# Designing an antibody Fv against the anti-sigma F factor antagonist

The target is the anti-sigma F factor antagonist from Bacillota: MSAMECELVGQSLIVRLSGELDLVAAARFKETVEELLDRRPIRHLYVNLSQVTFVDSAFLGSLFGRYRRISREGGRVGVIGVPPQVRSALELSGVFRTMEEFRTEEEALSAGGAGRGAGEGAV

The starting Fv, numbered sequentially along each chain: VH: QVQLVQSGAEVKKPGASVKVSCKGSGYTFDKYYIHWVRQAPGQRLEWIGEIWPRYRAKYYNQKFKGRVTLTVDISASTAYMELSSLRSEDTAVYYCAREDRPEDGSLLLDVWGQGTLVTVSS VL: DVVMTQSPLSLPVTPGEPASISCRSSQSRPNDSTEHYLNWYLQKPGQSPQLLIYGASNRFSGVPDRFSGSGSGTDFTLKISRVEAEDVGVYYCMQMGGFLDTFGQGTKVEIK

Backbone model:
Amino acid sequence: MSAMECELVGQSLIVRLSGELDLVAAARFKETVEELLDRRPIRHLYVNLSQVTFVDSAFLGSLFGRYRRISREGGRVGVIGVPPQVRSALELSGVFRTMEEFRTEEEALSAGGAGRGAGEGAV
Amino acid sequence: QVQLVQSGAEVKKPGASVKVSCKGSGYTFDKYYIHWVRQAPGQRLEWIGEIWPRYRAKYYNQKFKGRVTLTVDISASTAYMELSSLRSEDTAVYYCAREDRPEDGSLLLDVWGQGTLVTVSS
Amino acid sequence: DVVMTQSPLSLPVTPGEPASISCRSSQSRPNDSTEHYLNWYLQKPGQSPQLLIYGASNRFSGVPDRFSGSGSGTDFTLKISRVEAEDVGVYYCMQMGGFLDTFGQGTKVEIK
Repeated sequence: MSAMECELVGQSLIVRLSGELDLVAAARFKETVEELLDRRPIRHLYVNLSQVTFVDSAFLGSLFGRYRRISREGGRVGVIGVPPQVRSALELSGVFRTMEEFRTEEEALSAGGAGRGAGEGAV
Repeated sequence: QVQLVQSGAEVKKPGASVKVSCKGSGYTFDKYYIHWVRQAPGQRLEWIGEIWPRYRAKYYNQKFKGRVTLTVDISASTAYMELSSLRSEDTAVYYCAREDRPEDGSLLLDVWGQGTLVTVSS
Repeated sequence: DVVMTQSPLSLPVTPGEPASISCRSSQSRPNDSTEHYLNWYLQKPGQSPQLLIYGASNRFSGVPDRFSGSGSGTDFTLKISRVEAEDVGVYYCMQMGGFLDTFGQGTKVEIK
């Protein structure tokens, strides 16, 4: 079984996933992320995989679909906290050749902020 | 009949936290976004944030960054707003409201809770 | 950040006469879709806000036809063709979506 939680921080969407990511998870991920992309000015997508135990090709396809949409508009896509049991699947599918890898959500959000998010006037 | 019913008024000291509940009835709770809006005495309405209960997708007004947490209990058809590190300027009536989305893609807040007065006094 | 500016802020009216409230957004949304996200609410004394107009011009269910909305881009108007005593309260425009959902300052309508 899988679970998902989302949070929009500035222009970065954090998606936190857990459990086994299969066809059902792929459909939920696509539906949720597409809705939020249409609704808010999201530039970056970061997917937290730290609690994930398994991924299949259906989920990876869904992830790449969101990657293509976001990158065409100049946004960034990354994965966070990739556990050992899914690393090989991500490597074989090309995730690490196309998307960024981070250890923590804070690290990912900092990288996105380095790209000077609109409306962030801290400096 | 579609309703949002909020928890009762609260009095808090500066530095404390408050958690306001908003119970929905008469509709499929997880289908609709819940928004939180506040109104300080004599002031305009101010948007706090939103949550989509089905996927726990949340977005906050940056003014409240780090102090607000939105949560849901789908089985209880209840949304919660927790505001921490309270200050006297957080004294306000806090509303929850349901977002509806007609087929034309409009966004609107069609049902509002009755409001919860939170008073922060030293 | 989007700023919503209402005019006038105070509007005393005589029952039976028309009223008009303007709302200006500091920025238009991309693709001229602002109309879909512009709403008008009435907050009667002691009550929660209630929706009057959505999508700039669509009357919400149960709202009397004396209320109408119009506008596009950055300039929007709410009109009341004949004000009734029950129409007193504070009227807010609201823009949803974008970086921040934002209300105008409010227009207090009262009987003179």

All structures and outcomes here are predictions, with no experimental measurements behind them.

1. The first mutant combines heavy-chain Y55->V in CDR-H2 with light-chain P30->F in CDR-L1, and predicted affinity increases. Y55 lies against target M4, R28 and T32 and hydrogen-bonds to E31. In a shifted pose, valine nestles against target M4, C6 and T32 and takes over a backbone hydrogen bond to C6 from heavy-chain K58. F30 covers target R39, R40 and P41, whereas proline has no lasting contact. Either substitution could be responsible, and both enter the template, the best design so far.

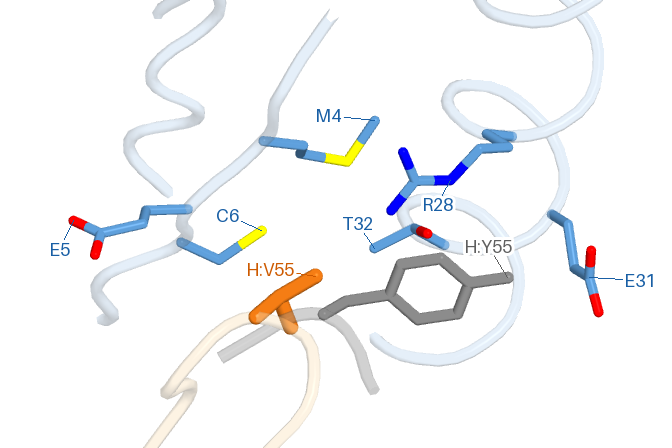
Heavy-chain Y55->V, with the old side chain gray, the new one orange, and target residues including M4, C6 and T32 blue. In every panel, a dashed line is a polar contact in that particular model; a bond that most other predictions lack is treated as absent in the text.

2. Heavy-chain W52->P and Y59->F, both in CDR-H2, are predicted to destabilize the complex greatly. W52 spans target helix residues T32, E35 and L36, and proline holds none of them. The pose moves, and F59 keeps target L8 but trades R40 for E7, L13 and L36. Losing the broad tryptophan ring is a plausible cause, though it is not isolated here.

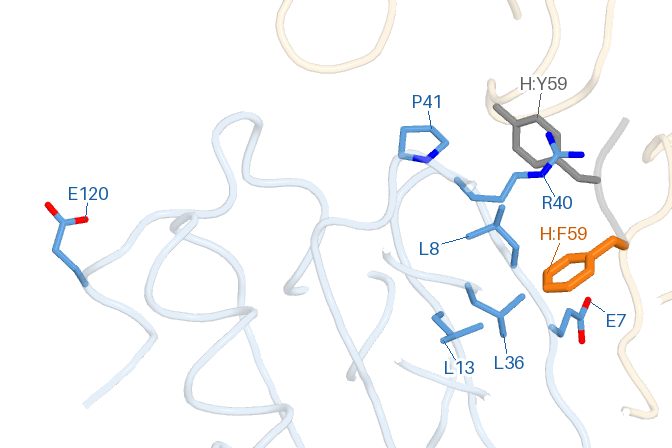
Heavy-chain Y59->F, with target residues including L8, L13, L36 and R40.

3. With heavy-chain Y33->T in CDR-H1 and R101->K in CDR-H3, predicted affinity decreases. Lysine preserves arginine's salt bridge to target E35, but threonine loses tyrosine's hydrogen bond to E35 and its packing against R39. Threonine may simply be too short to reach the helix. The template stays.

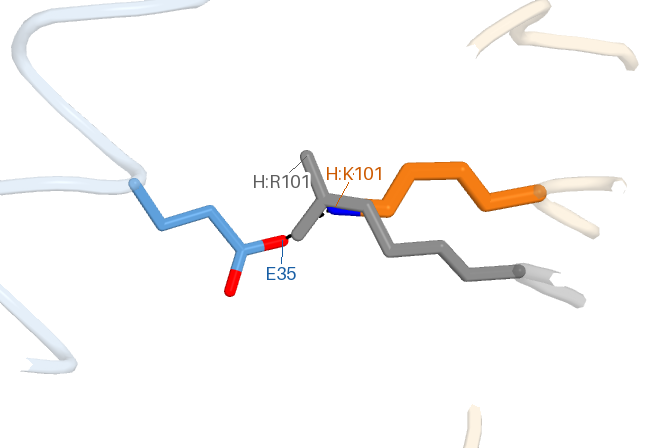
Heavy-chain R101->K beside target E35.

4. Light-chain N31->K in CDR-L1 leaves predicted affinity about the same. Asparagine has no consistent partner, while lysine hydrogen-bonds to the backbone of target L37 but also approaches the positive R69. Repulsion may offset the new bond, and the substitution is not kept.

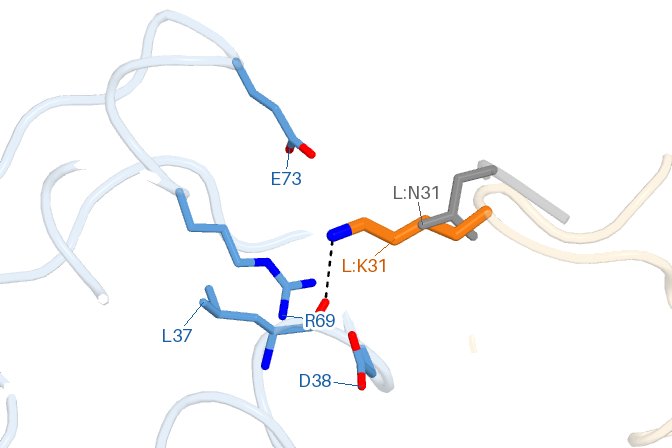
Light-chain N31->K with target L37, D38, R69 and E73.

5. Pairing heavy-chain W52->S with light-chain R29->Q in CDR-L1 is computed to be unfavorable. Serine gives up the packing on target T32, E35 and L36, glutamine drops a hydrogen bond to the D38 backbone, and the pose shifts. Both mutants lacking W52 fall behind the template, suggesting that this helix face needs a large side chain.

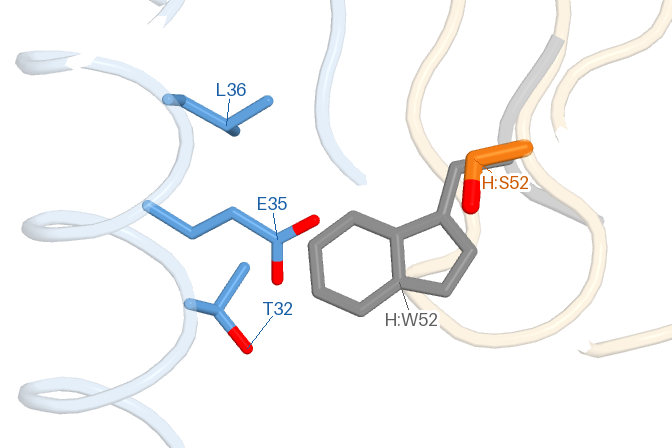
Heavy-chain W52->S with target T32, E35 and L36.

6. Heavy-chain R101->H alone is predicted to destabilize the complex. Arginine forms a salt bridge with target E35, while the shorter, mostly neutral histidine makes no lasting contact. The bridge seems worth having even though it puts a positive charge near target R39, and the template keeps R101.

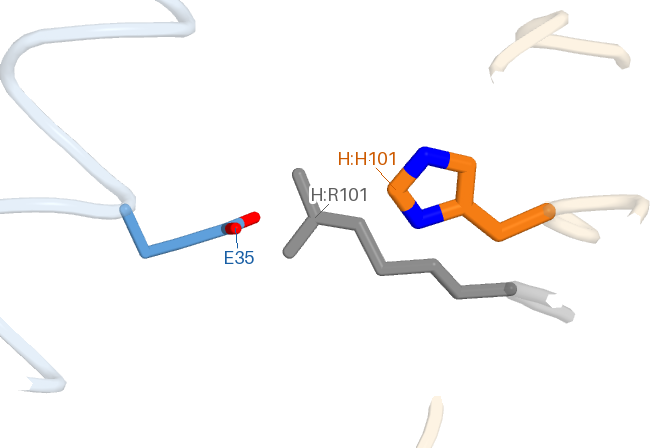
Heavy-chain R101->H beside target E35.

7. Heavy-chain V55->T comes with light-chain F30->W, and predicted affinity decreases. Threonine, valine's polar look-alike, retains target T32 but loses M4 and C6. The bulkier tryptophan fails to take up phenylalanine's place on target R39, R40 and P41. The pose shifts, and light-chain G98 loses its backbone bond to target R39. Either substitution could be the cause, and neither is kept.

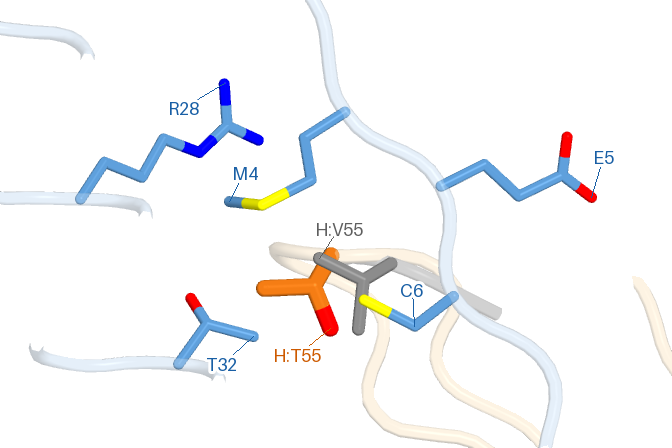
Heavy-chain V55->T with target M4, E5, C6, R28 and T32.

8. Heavy-chain K58->R in CDR-H2 plus light-chain R29->S is computed to be roughly neutral. Lysine and arginine alike only graze target L8. Serine loses the hydrogen bond to the target D38 backbone, but light-chain N31 picks one up, perhaps compensating. The template is unchanged.

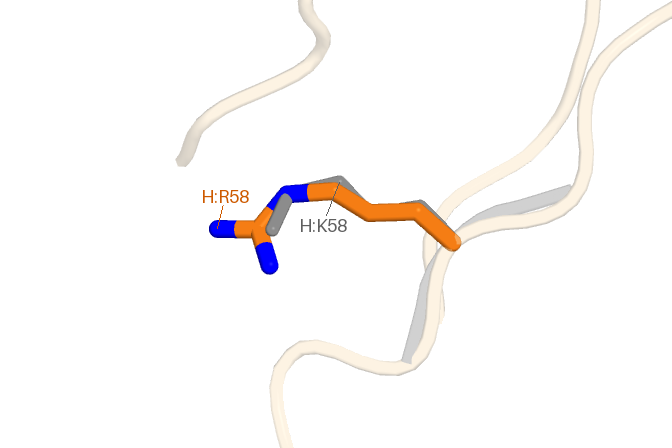
Heavy-chain K58->R, with no target residue near enough to draw.

9. Heavy-chain R54->E and A57->S, both in CDR-H2, are predicted to stabilize the complex. R54 only brushes target M4 and the like-charged R28, whereas glutamate forms a salt bridge with R28. Serine rests on target L36 as alanine does. The charge reversal is the likelier explanation, although the two are not tested apart. Both join the template.

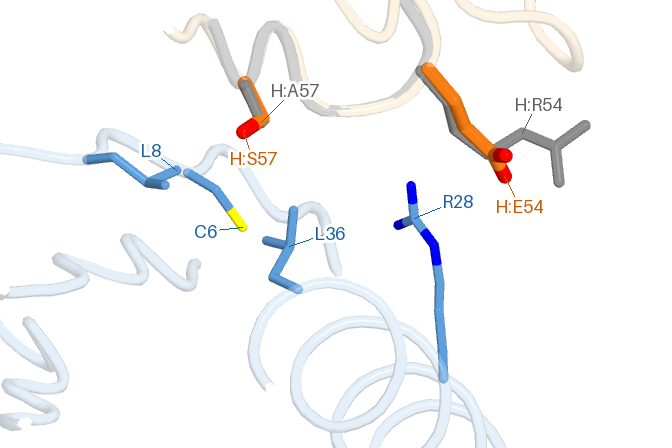
Heavy-chain R54->E and A57->S with target C6, L8, R28 and L36.

10. With light-chain R29->W and G98->Y, the latter in CDR-L3, predicted affinity decreases. Tryptophan loses arginine's faint contact with target D38 and R39. Tyrosine lies against target D38, R39 and R40 and hydrogen-bonds to R40, but glycine's backbone bond to R39 disappears. Light-chain F30 also comes off target R39 and R40, so the added ring may be displacing useful contacts. Neither substitution is retained.

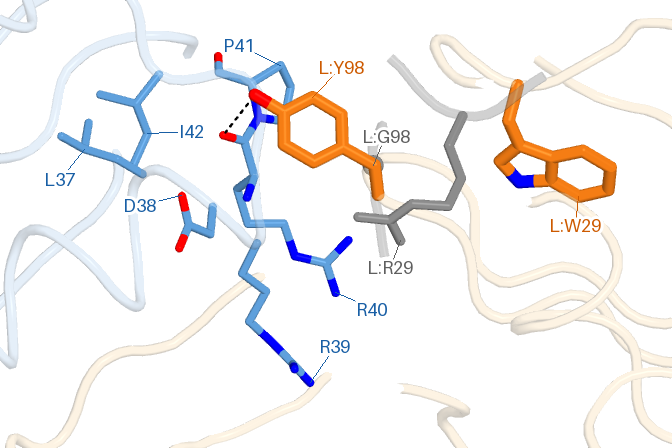
Light-chain G98->Y and R29->W with target residues L37 through I42.

11. Heavy-chain Y59->F together with light-chain F99->H in CDR-L3 makes little difference to predicted affinity. The heavy-chain ring still sits on target L8 and R40, and the light-chain ring on target P41. The tyrosine hydroxyl appears dispensable, which points toward W52->P as the main problem in mutant 2. The template stands.

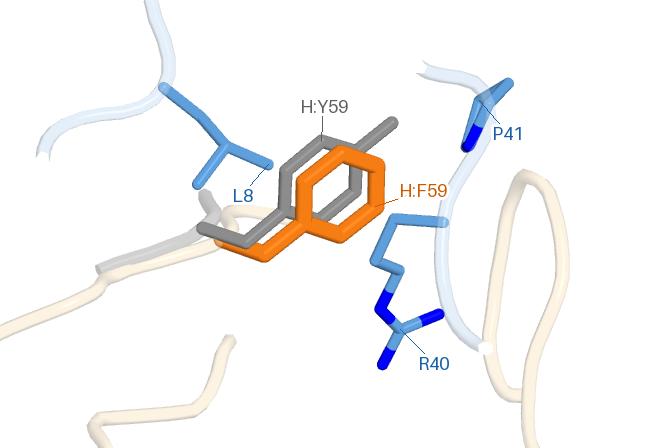
Heavy-chain Y59->F with target L8, R40 and P41.

12. The single substitution heavy-chain E54->H is computed to be unfavorable. Histidine touches target R28 and hydrogen-bonds to it, but the salt bridge is gone. A complementary charge seems to count for more here than those replacement contacts, and E54 stays.

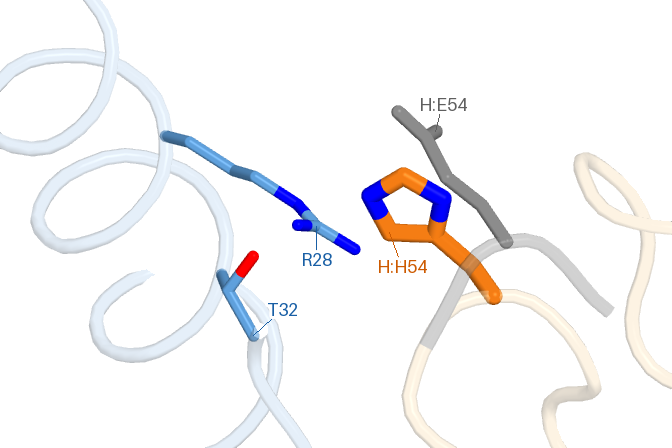
Heavy-chain E54->H with target R28 and T32.

13. When heavy-chain Y33->R is combined with R56->Y in CDR-H2, predicted affinity decreases sharply. R33 turns the hydrogen bond to target E35 into a salt bridge, but presses a positive charge against R39. Y56 touches target E5 without arginine's salt bridge. Heavy-chain E54 also loses its bridge to target R28, and heavy-chain S57 leaves target L36. Repulsion and broken charge pairs probably add up, and the mutant is set aside.

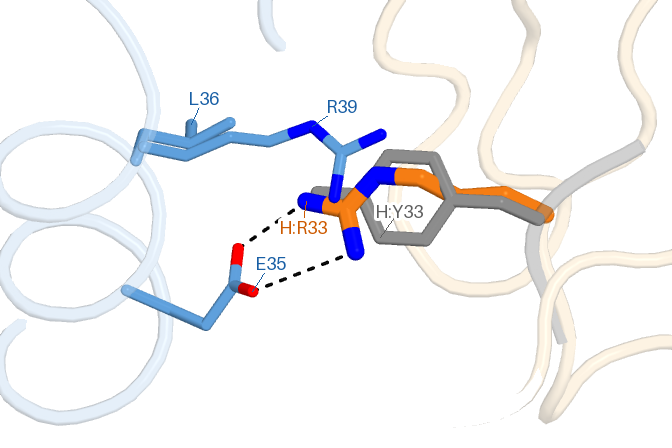
Heavy-chain Y33->R with target E35, L36 and R39.

14. Heavy-chain Y59->E is predicted to destabilize the complex. Glutamate still touches target L8, but loses the packing on R40 and forms no salt bridge with it. Heavy-chain Y33 also loses its hydrogen bond to target E35, and heavy-chain S57 its contact with target L36. A ring apparently suits this spot better than an opposite charge, and Y59 remains.

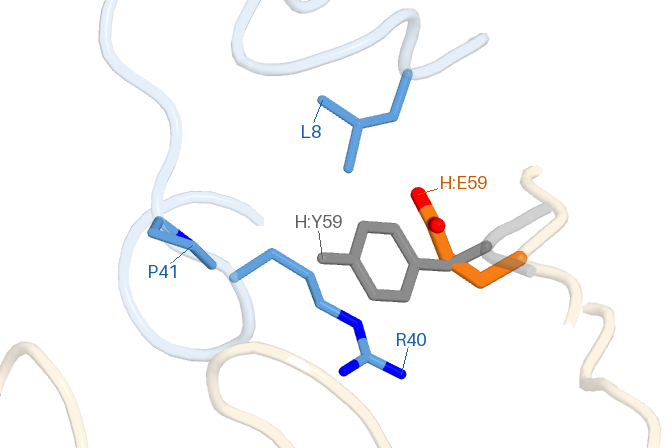
Heavy-chain Y59->E with target L8, R40 and P41.

15. Heavy-chain L107->Y in CDR-H3 is computed to be favorable. Leucine scarcely reaches target R39, while tyrosine lies against it, and heavy-chain Y33 gains packing on target E35. The longer, flat side chain probably offers arginine a better surface. This mutant becomes the template.

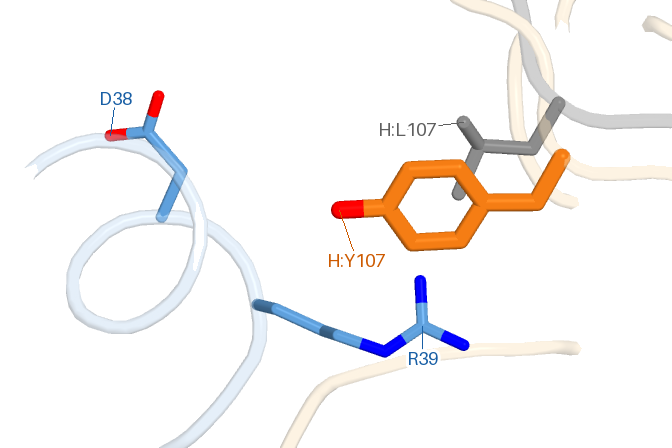
Heavy-chain L107->Y with target D38 and R39.

Mutant 15 is the best design overall, with a confidently modelled interface and far higher predicted affinity than the start. It carries heavy-chain R54->E, Y55->V, A57->S and L107->Y, plus light-chain P30->F.

Its sequence: VH: QVQLVQSGAEVKKPGASVKVSCKGSGYTFDKYYIHWVRQAPGQRLEWIGEIWPEVRSKYYNQKFKGRVTLTVDISASTAYMELSSLRSEDTAVYYCAREDRPEDGSYLLDVWGQGTLVTVSS VL: DVVMTQSPLSLPVTPGEPASISCRSSQSRFNDSTEHYLNWYLQKPGQSPQLLIYGASNRFSGVPDRFSGSGSGTDFTLKISRVEAEDVGVYYCMQMGGFLDTFGQGTKVEIK

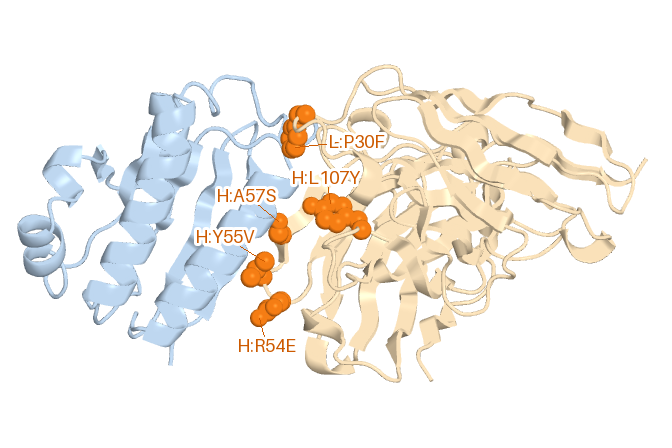
The final complex, with the target pale blue, the binder pale orange, and side chains that differ from the start as orange spheres.

The predictions favor a binder that surrounds target R39 and R40 with acids and aromatic rings. Heavy-chain E50 and E99 and light-chain D101, none of them varied here, supply the salt bridges. Heavy-chain Y33, Y59 and Y107 and light-chain F30 supply the rings, and phenylalanine appears tolerated in place of Y59.

Along the target helix, the predictions favor a broad aromatic at heavy-chain 52, an acid at heavy-chain 54 facing target R28, and a long positive side chain at heavy-chain 101 facing target E35. At the target strand, the small, hydrophobic heavy-chain V55 fits against target M4 and C6, while heavy-chain R56 pairs with target E5.

The computed results argue against shrinking heavy-chain W52 or Y33, removing the charge at heavy-chain 54 or 101, putting an acid at heavy-chain 59, adding positive charge beside target R39, and enlarging light-chain F30 or G98. The warnings for heavy-chain 54, 59 and 101 are the firmest, because they come from single substitutions.